# Nanobody contacts with a bacterial plasmid stabilization protein

## The target and its site

The target was a bacterial plasmid stabilization protein, or possibly one domain of it. Its site comprised a strand near the N-terminus and an adjoining helical face, where hydrophobic side chains lay among charged ones. All structures and binding outcomes described here came from computation, and none was measured.

Target sequence: MSKPLQVEVSALAAAQILAAEAWWRLNRPKAPNAIREELERASSLLATQPQIGTRARNVSLLGVRRLHLARIRYDVYYRVVAMPKQLEILAFWHTSRGINPPI

Starting nanobody sequence: QVQLVESGGGLVQAGGSLRLSCAASGYTDSIDAMGWFRQAPGKEREGVAAMSTRANLTLYADSVKGRFTISRDKGKNTVYLQMDSLKPEDTATYYCAAGNDFFNPERFDHWGQGTQVTVSS

Computed backbone of the complex, before any changes:
Amino acid sequence: MSKPLQVEVSALAAAQILAAEAWWRLNRPKAPNAIREELERASSLLATQPQIGTRARNVSLLGVRRLHLARIRYDVYYRVVAMPKQLEILAFWHTSRGINPPI
Amino acid sequence: QVQLVESGGGLVQAGGSLRLSCAASGYTDSIDAMGWFRQAPGKEREGVAAMSTRANLTLYADSVKGRFTISRDKGKNTVYLQMDSLKPEDTATYYCAAGNDFFNPERFDHWGQGTQVTVSS
Repeated sequence: MSKPLQVEVSALAAAQILAAEAWWRLNRPKAPNAIREELERASSLLATQPQIGTRARNVSLLGVRRLHLARIRYDVYYRVVAMPKQLEILAFWHTSRGINPPI
Repeated sequence: QVQLVESGGGLVQAGGSLRLSCAASGYTDSIDAMGWFRQAPGKEREGVAAMSTRANLTLYADSVKGRFTISRDKGKNTVYLQMDSLKPEDTATYYCAAGNDFFNPERFDHWGQGTQVTVSS
């Protein structure tokens, strides 16, 4: 049994999540907390099963994986780092954008 | 109705360490996040570190990543900021804050009185 990894959100990802939350509350008022709900669910899942996402080949950083959140149509980009061992959320990116996250 | 009490500030030489503490009391049911902000004279207040009290999430400003560590005491709604490898540019008033949205600094509605950290060269 593995203990959950500590999850750190990068400053870049936090800014992206904040923007997504603001957009969602304005444009999807029937489910105003969906971004937060999906991110909390995803971070809990990734903290115990970091291998579940697919390798992200569309970014420059090595070791990055992504998890698709179908309910909200965002990908979470993340990696496991050492010293200390933890999970880093690196980007939060809408799947309809025509460009890759800048990582 | 929520009170935040900071402690641990002081004067330290560059390269030194300090540990800040912040205890929350009162009606804390709506608190989903706690964190640290700082403001140096003549500068805007900036976020330093935050953690979710609902989820296992942390966030650091790039300028402190790797040097500062936020942690919590689950039983008492107390958060700590361990500040290592301090630099003169870390000199500021440090404020504990609490709110209901880990990702939104504007939703940190509860603030402590601030504690001074001065790092001499």

Residues were numbered sequentially along each chain, without an antibody numbering scheme. In the starting complex, the binder's CDR2 ran alongside the target strand. T58 paired its backbone with target V7 and V9, L57 rested against the same residues, N56 hydrogen-bonded to target Q6, and L59 reached target A14. From the framework, Y60 lay against target E8, and K65 formed salt bridges with target E8 and E88.

CDR3 covered the helical face, with F103 against target V9, A14, I17 and L39, and N104 against target L18. Binder D32, R54 and D101 formed salt bridges with target R36, E40 and R25, respectively. Each new design was made from, and compared with, the best design up to that point, here called the parent.

## The rim of the interface

The N56E, P105R variant was predicted to engage the target far less strongly than the parent did. In CDR2, E56 lost the hydrogen bond to target Q6 and only grazed the strand. In CDR3, R105 found no stable partner where proline had brushed target L18. Binder L59 also left target A14, and F103 left target V9. Glutamate lacks the hydrogen-bond donor of asparagine's side chain, which may have mattered, but the effects of the two changes could not be separated.

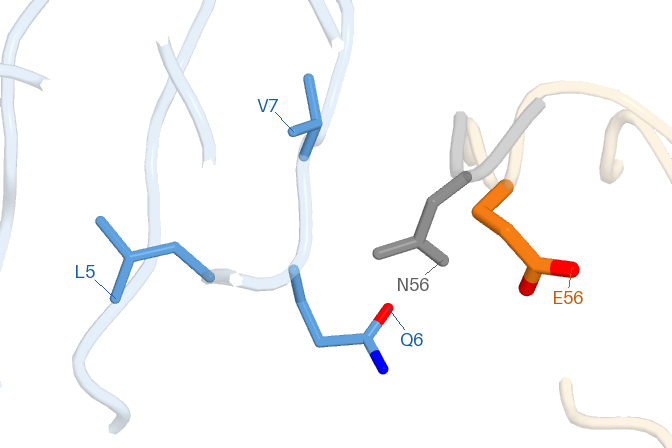
N56E beside target L5, Q6 and V7, with the old side chain in gray, the new one in orange and the target's residues in blue. These views use one predicted model apiece and draw its polar contacts as dashes; the text goes by what most predictions agree on, which may be fewer bonds.

Introducing D32N and N104V gave a steep decline in predicted binding. Neutralizing position 32 in CDR1 removed its salt bridge with target R36, while V104 kept the contact with target L18 and added E21. Binder L57 gained target S43, and F103 exchanged target V9 and A14 for R36. The lost charge pair and the altered seating of F103 were both plausible costs.

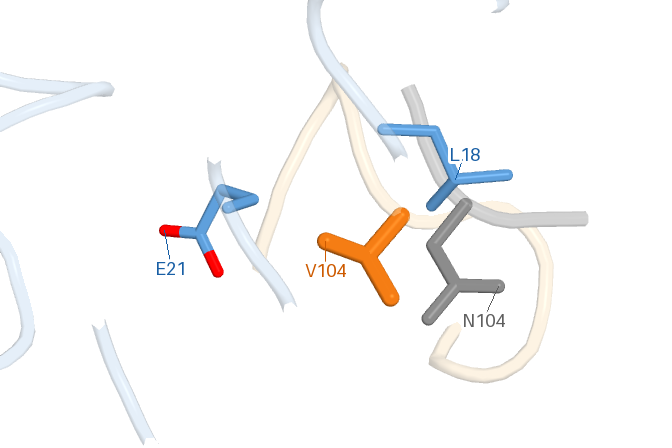
N104V with target L18 and E21.

## The target strand and its neighbours

With L57M in place, the parent was outperformed in predicted binding. Methionine preserved this CDR2 position's contacts with target V7 and V9 and extended to S43, while binder R54 settled against target E40. The longer, unbranched side chain probably spanned the space between strand and helix more easily than leucine. This design became the parent.

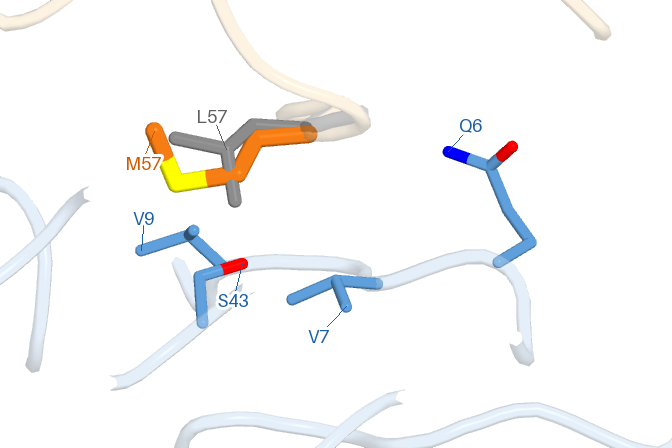
L57M among target Q6, V7, V9 and S43.

The modelled grip of the F102Q variant loosened greatly. The complex could not be placed with confidence, so no new contacts could be assigned. F102 had made only glancing contact with target V9, too little to explain the result, although its ring may have helped to shape CDR3.

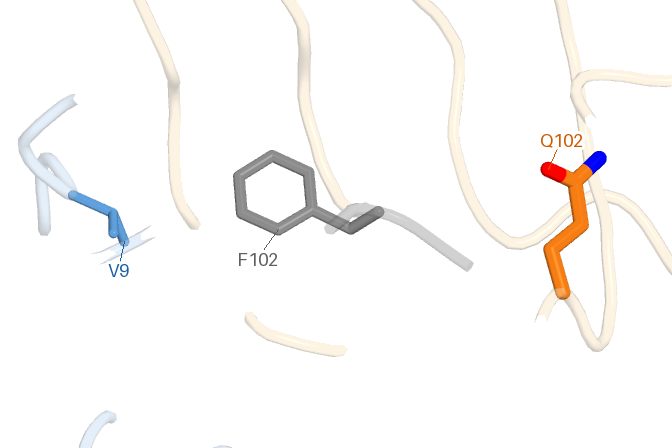
F102Q near target V9, with the variant laid onto the parent's pose.

The T58F, L59F variant engaged the target more strongly than the parent did, according to the prediction. F58 kept the backbone pairing with target V7 and V9, giving up threonine's side-chain hydrogen bond to V7 but laying its ring against Q6. F59 covered target A11 as well as A14, and such small residues plausibly left room for a broad aromatic ring.

Elsewhere, binder F102 replaced M57 and F103 against target V9, F103 gained target R36, and P105 closed on target L18. Both changes joined L57M in the new parent, though this comparison alone did not apportion the gain.

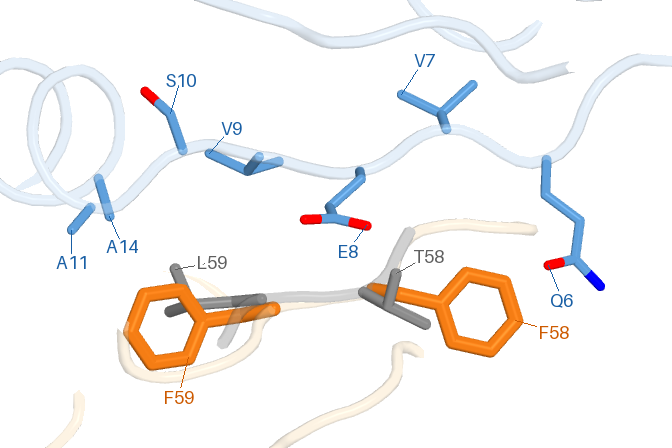
T58F and L59F along target Q6 to A11 and A14.

## The helical face

Introducing R54E and F103I brought a large fall in computed binding. The charge reversal in CDR2 abolished the salt bridge with target E40 and left E54 without a lasting contact, as might be expected of an acid near another acid. In CDR3, I103 touched target V9, A14, I17 and L18 but no longer reached R36 or L39. Either change could have been responsible, and the new hydrophobic contacts did not compensate.

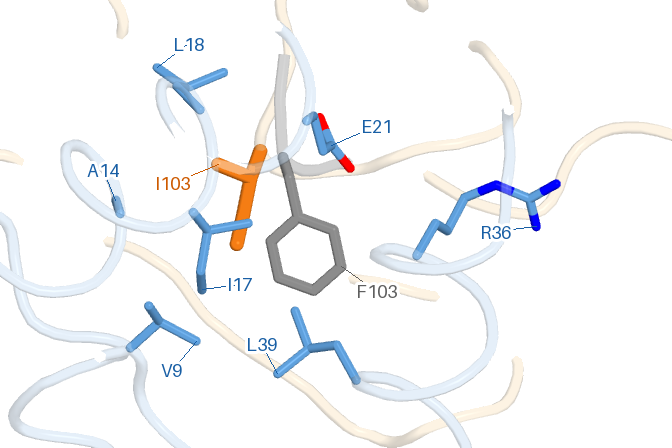
F103I among target V9, A14, I17, L18, E21, R36 and L39.

When R54F and D101S were made together, the parent remained by far the better predicted binder. F54 lay against target E40 but could not pair with its charge. S101 lost the salt bridge with target R25 and the contact with R36, and merely skimmed E21. Binder N56 gained a hydrogen bond to the backbone of target L5, while F103 and P105 withdrew from target R36 and L18. Removing charge pairs from both loops probably outweighed any relief of the repulsion between D101 and target E21.

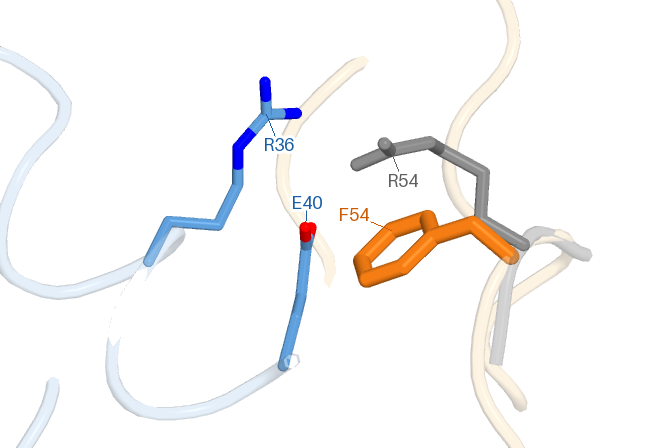
R54F with target R36 and E40.

The predicted grip of the F103Y variant loosened. Tyrosine retained target I17 and L39, added L18 and hydrogen-bonded to E21, but lost R36. Binder M57 gained target L39, and P105 lost target L18. Since the only chemical difference was a hydroxyl, the cost of burying it or of shifting the ring may have exceeded the value of the new bond.

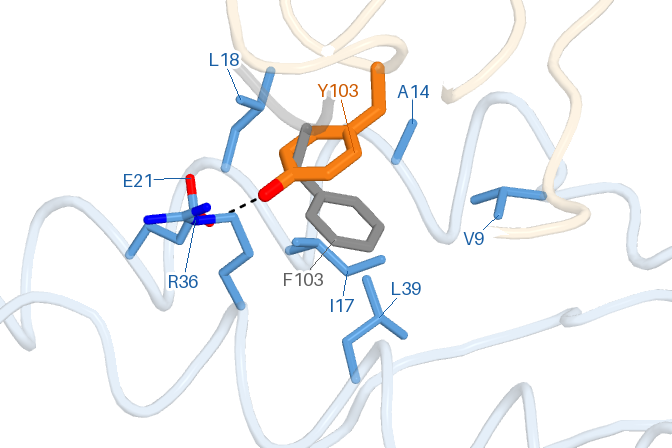
F103Y with target I17, L18, E21, R36 and L39 among the surrounding residues.

The F59L, D101F variant was computed to engage the target much less strongly than the parent did. Restoring leucine at position 59 kept target A14 but uncovered A11. F101 rested on target E21 and R36, with no means of forming the salt bridge to R25. Binder F102 lost target V9, and F103 lost target R36 and L39. Gains elsewhere, including a renewed salt bridge from binder D32 to target R36, apparently did not offset this disturbance of the aromatic contacts.

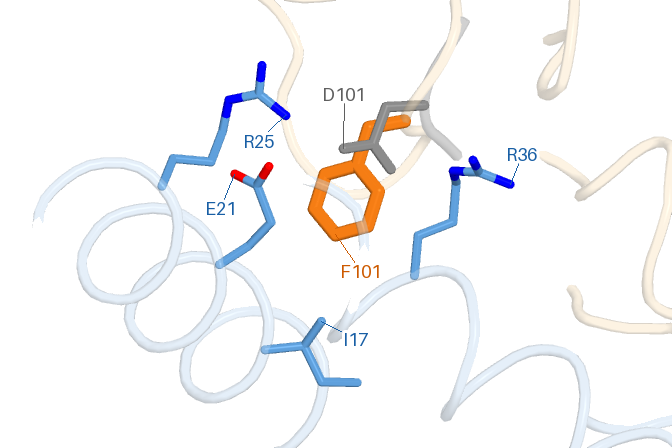
D101F among target I17, E21, R25 and R36.

Introducing P105L produced a decline in predicted binding. Proline had rested against target L18, whereas the larger leucine made no persistent contact. Binder F59 also lost target A14 and F103 lost target R36, although M57 regained target V9 and N100 recovered a backbone hydrogen bond with target R36. Proline restricts the backbone, so its value may have lain partly in holding the shape of CDR3.

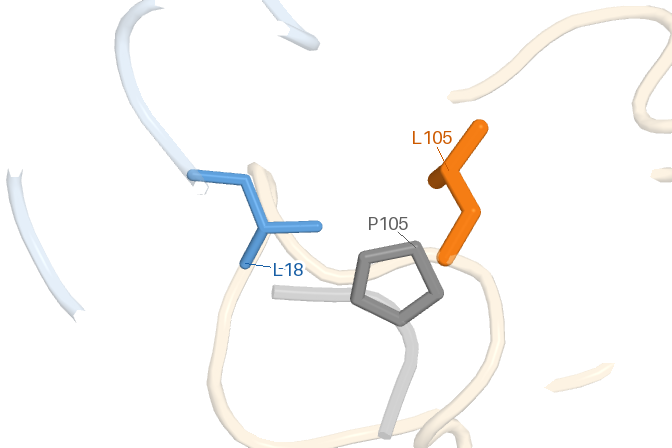
P105L beside target L18.

With D101S and F103P in place, the parent was expected to be much the better binder. S101 hydrogen-bonded to target E21 but surrendered R25 and R36. P103 touched target A14 and I17 while falling short of R36 and L39. Binder D32 and N100 picked up target R36, and M57 picked up target L39, without rescuing the design. Proline probably filled the hydrophobic patch poorly and may have bent the loop, though the lost salt bridge could also have contributed.

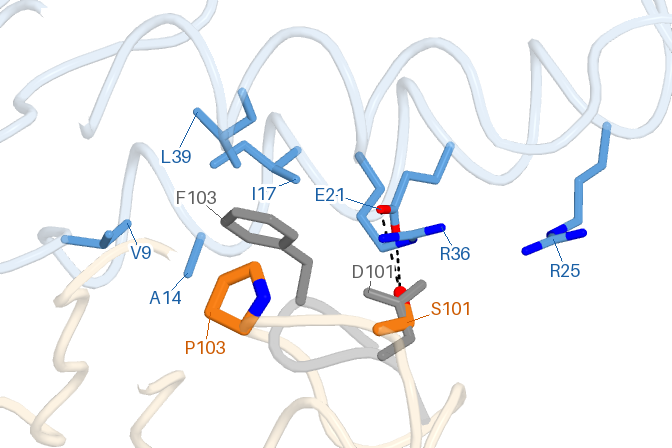
F103P and D101S with target V9, A14, I17, E21, R25, R36 and L39.

## CDR2 and CDR3 across the site

The computed grip of the F58Y, F102N variant loosened sharply. Y58 reproduced the parent's contact with target Q6 and its backbone pairing with the strand. N102 left target V9 for R36 and a hydrogen bond with E40, while binder F103 lost target R36. The contacts, together with the earlier F102Q result, pointed to the polar replacement at 102 as the likelier cause, although F58Y was not tested alone.

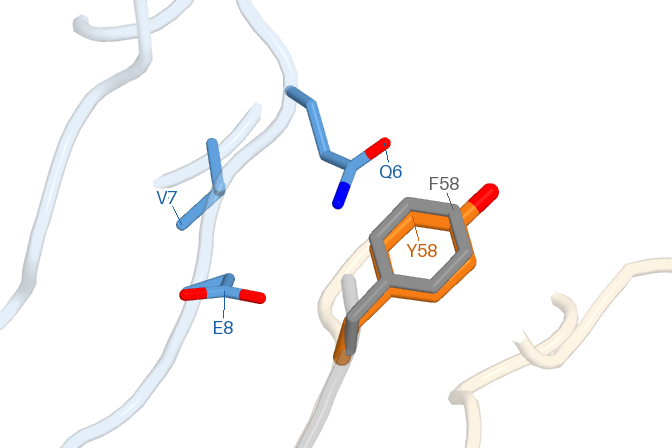
F58Y beside target Q6, V7 and E8.

The D101N variant was predicted to engage the target about as strongly as the parent did. Asparagine lost the salt bridge with target R25 but stayed against R36, and it replaced the repulsion from E21 with a hydrogen bond. Binder N104 also bonded to target E21. These effects appeared to cancel, suggesting that the salt bridge was dispensable when suitable polar contacts took its place. The parent kept D101.

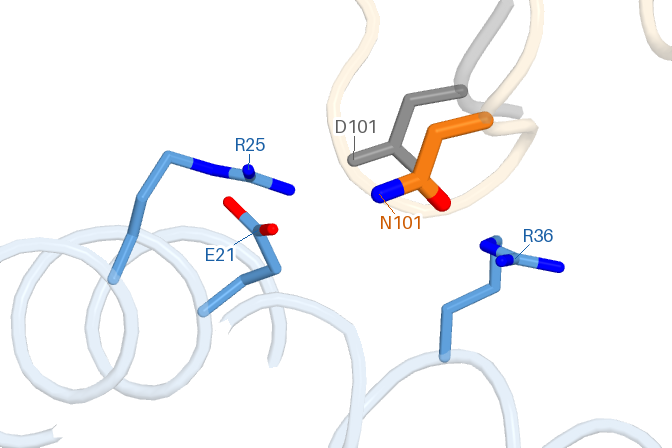
D101N with target E21, R25 and R36.

Introducing F102L led to a decline in modelled binding. Leucine did not sustain the contact with target V9. Binder F103 gained target V9 and A14 at the expense of R36, M57 gained target L39, and P105 lost target L18. The penalty was smaller than that of glutamine in an earlier parent, consistent with a position that needed hydrophobic character and was best filled by a full ring.

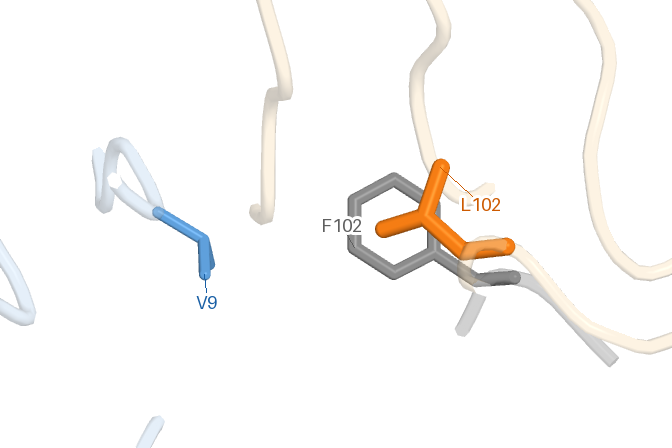
F102L near target V9.

Once N56D and F58G were introduced, the parent was the far better binder in the prediction. No reliable arrangement of the complex emerged. In the parent, both positions had paired with the backbone of the target strand, and F58 had also covered target Q6. Glycine removed that ring and may have made the segment too flexible to pair well, but a cost from the new charge at 56 could not be excluded.

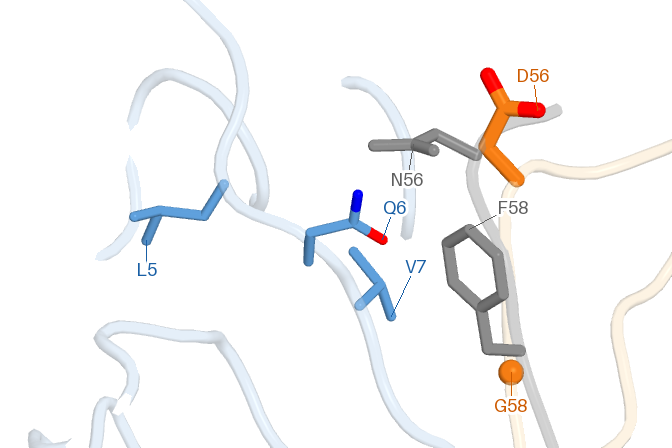
F58G and N56D with target L5, Q6 and V7.

The predicted grip of the N100D variant neither tightened nor loosened appreciably. This CDR3 asparagine had only brushed target R36, and aspartate formed no stable contact despite its complementary charge. The side chain seemed to contribute little in either form, and the change was not retained.

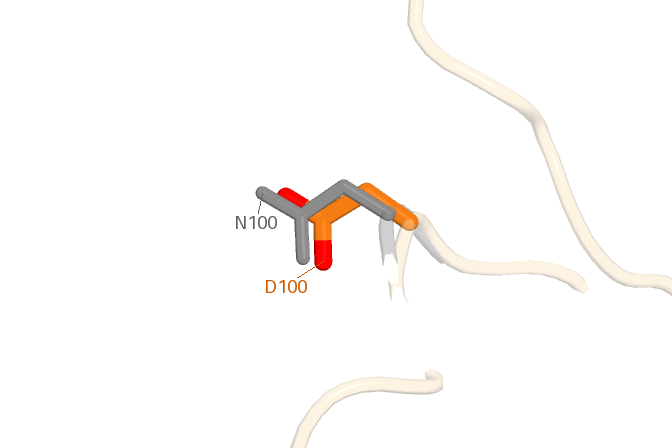
N100D, with no target residue close enough to be drawn.

The F59I variant was modelled as engaging the target less strongly than the parent did. Isoleucine lost target A11 and made only faint contact with V9 and A14. Binder F102, F103 and P105 lost target V9, R36 and L18, respectively, although N56 and M57 gained contacts with target L5 and V9. This isolated change supported a role for the F59 ring, which probably covered the alanine surface better than a compact, branched side chain could.

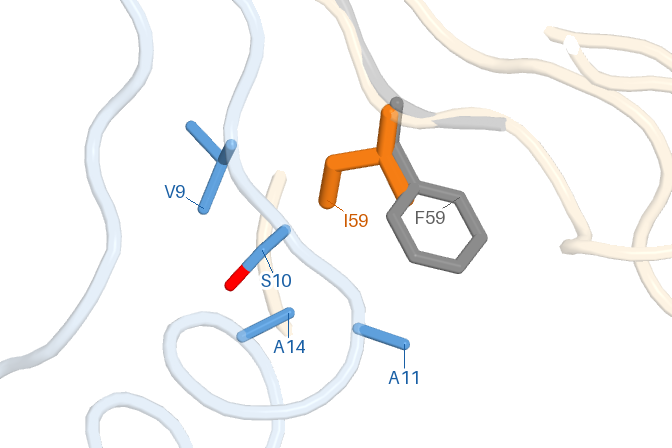
F59I beside target V9, S10, A11 and A14.

Introducing N56Q and F103Y caused a large decline in predicted binding. Q56 preserved the backbone hydrogen bond with target V7. Y103 again bonded to target E21 and lost R36, this time adding A14, while binder M57 gained target L39 and E40. The result was poorer than with F103Y alone, implying an additional cost from glutamine that the contacts did not explain.

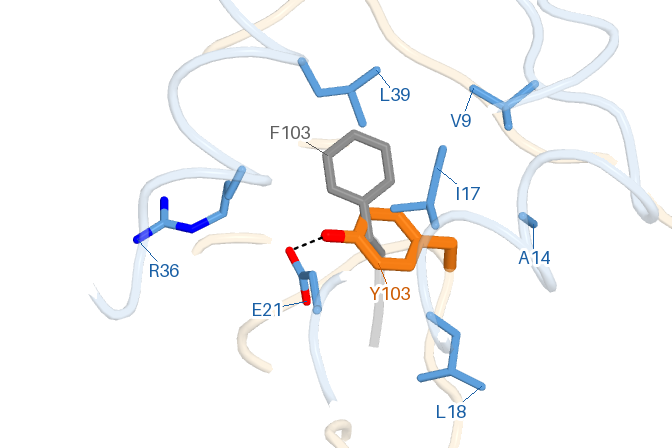
F103Y with target A14, I17, E21, R36 and L39 among the surrounding residues.

## The interface as a whole

The best design overall carried L57M, T58F and L59F, all in CDR2. It was predicted to bind better than the starting nanobody, and its interface was modelled with confidence.

Final sequence: QVQLVESGGGLVQAGGSLRLSCAASGYTDSIDAMGWFRQAPGKEREGVAAMSTRANMFFYADSVKGRFTISRDKGKNTVYLQMDSLKPEDTATYYCAAGNDFFNPERFDHWGQGTQVTVSS

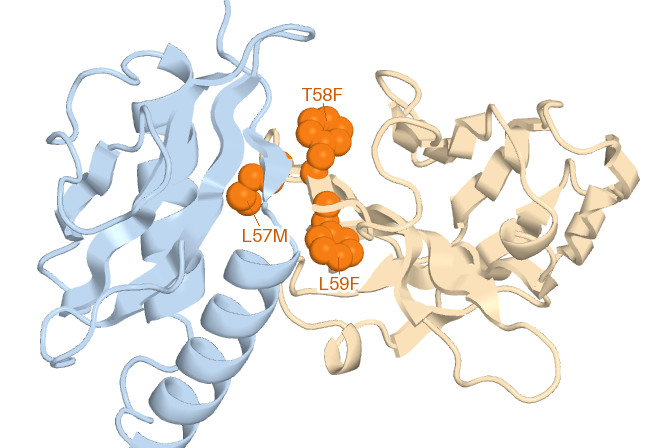
The whole final complex, with the target in pale blue, the binder in pale orange and the side chains that differ from the start as orange spheres.

The predictions favored a binder whose CDR2 paired its backbone with target V7 and V9 and presented large hydrophobic side chains alongside. These were a flexible methionine at 57 reaching target S43, and phenylalanines at 58 and 59 covering target Q6 and the A11 and A14 surface. The evidence for the ring at 59 was more direct than for that at 58. Framework Y60 and K65 held target E8 but were never varied.

In CDR3, the predictions favored phenylalanine at 102 against target V9, phenylalanine at 103 against target I17, R36 and L39, and proline at 105 beside target L18. Position 101 accepted aspartate or asparagine, as did the largely uninvolved position 100. Arginine at 54 suited target E40, although it was replaced only alongside other changes.

The predictions disfavored smaller or more polar replacements for the rings at 59, 102 and 103, as well as the paired changes that removed salt bridges or put glycine into the strand pairing. A new hydrogen bond did not make up for disturbing the aromatic contacts in any design that made that exchange.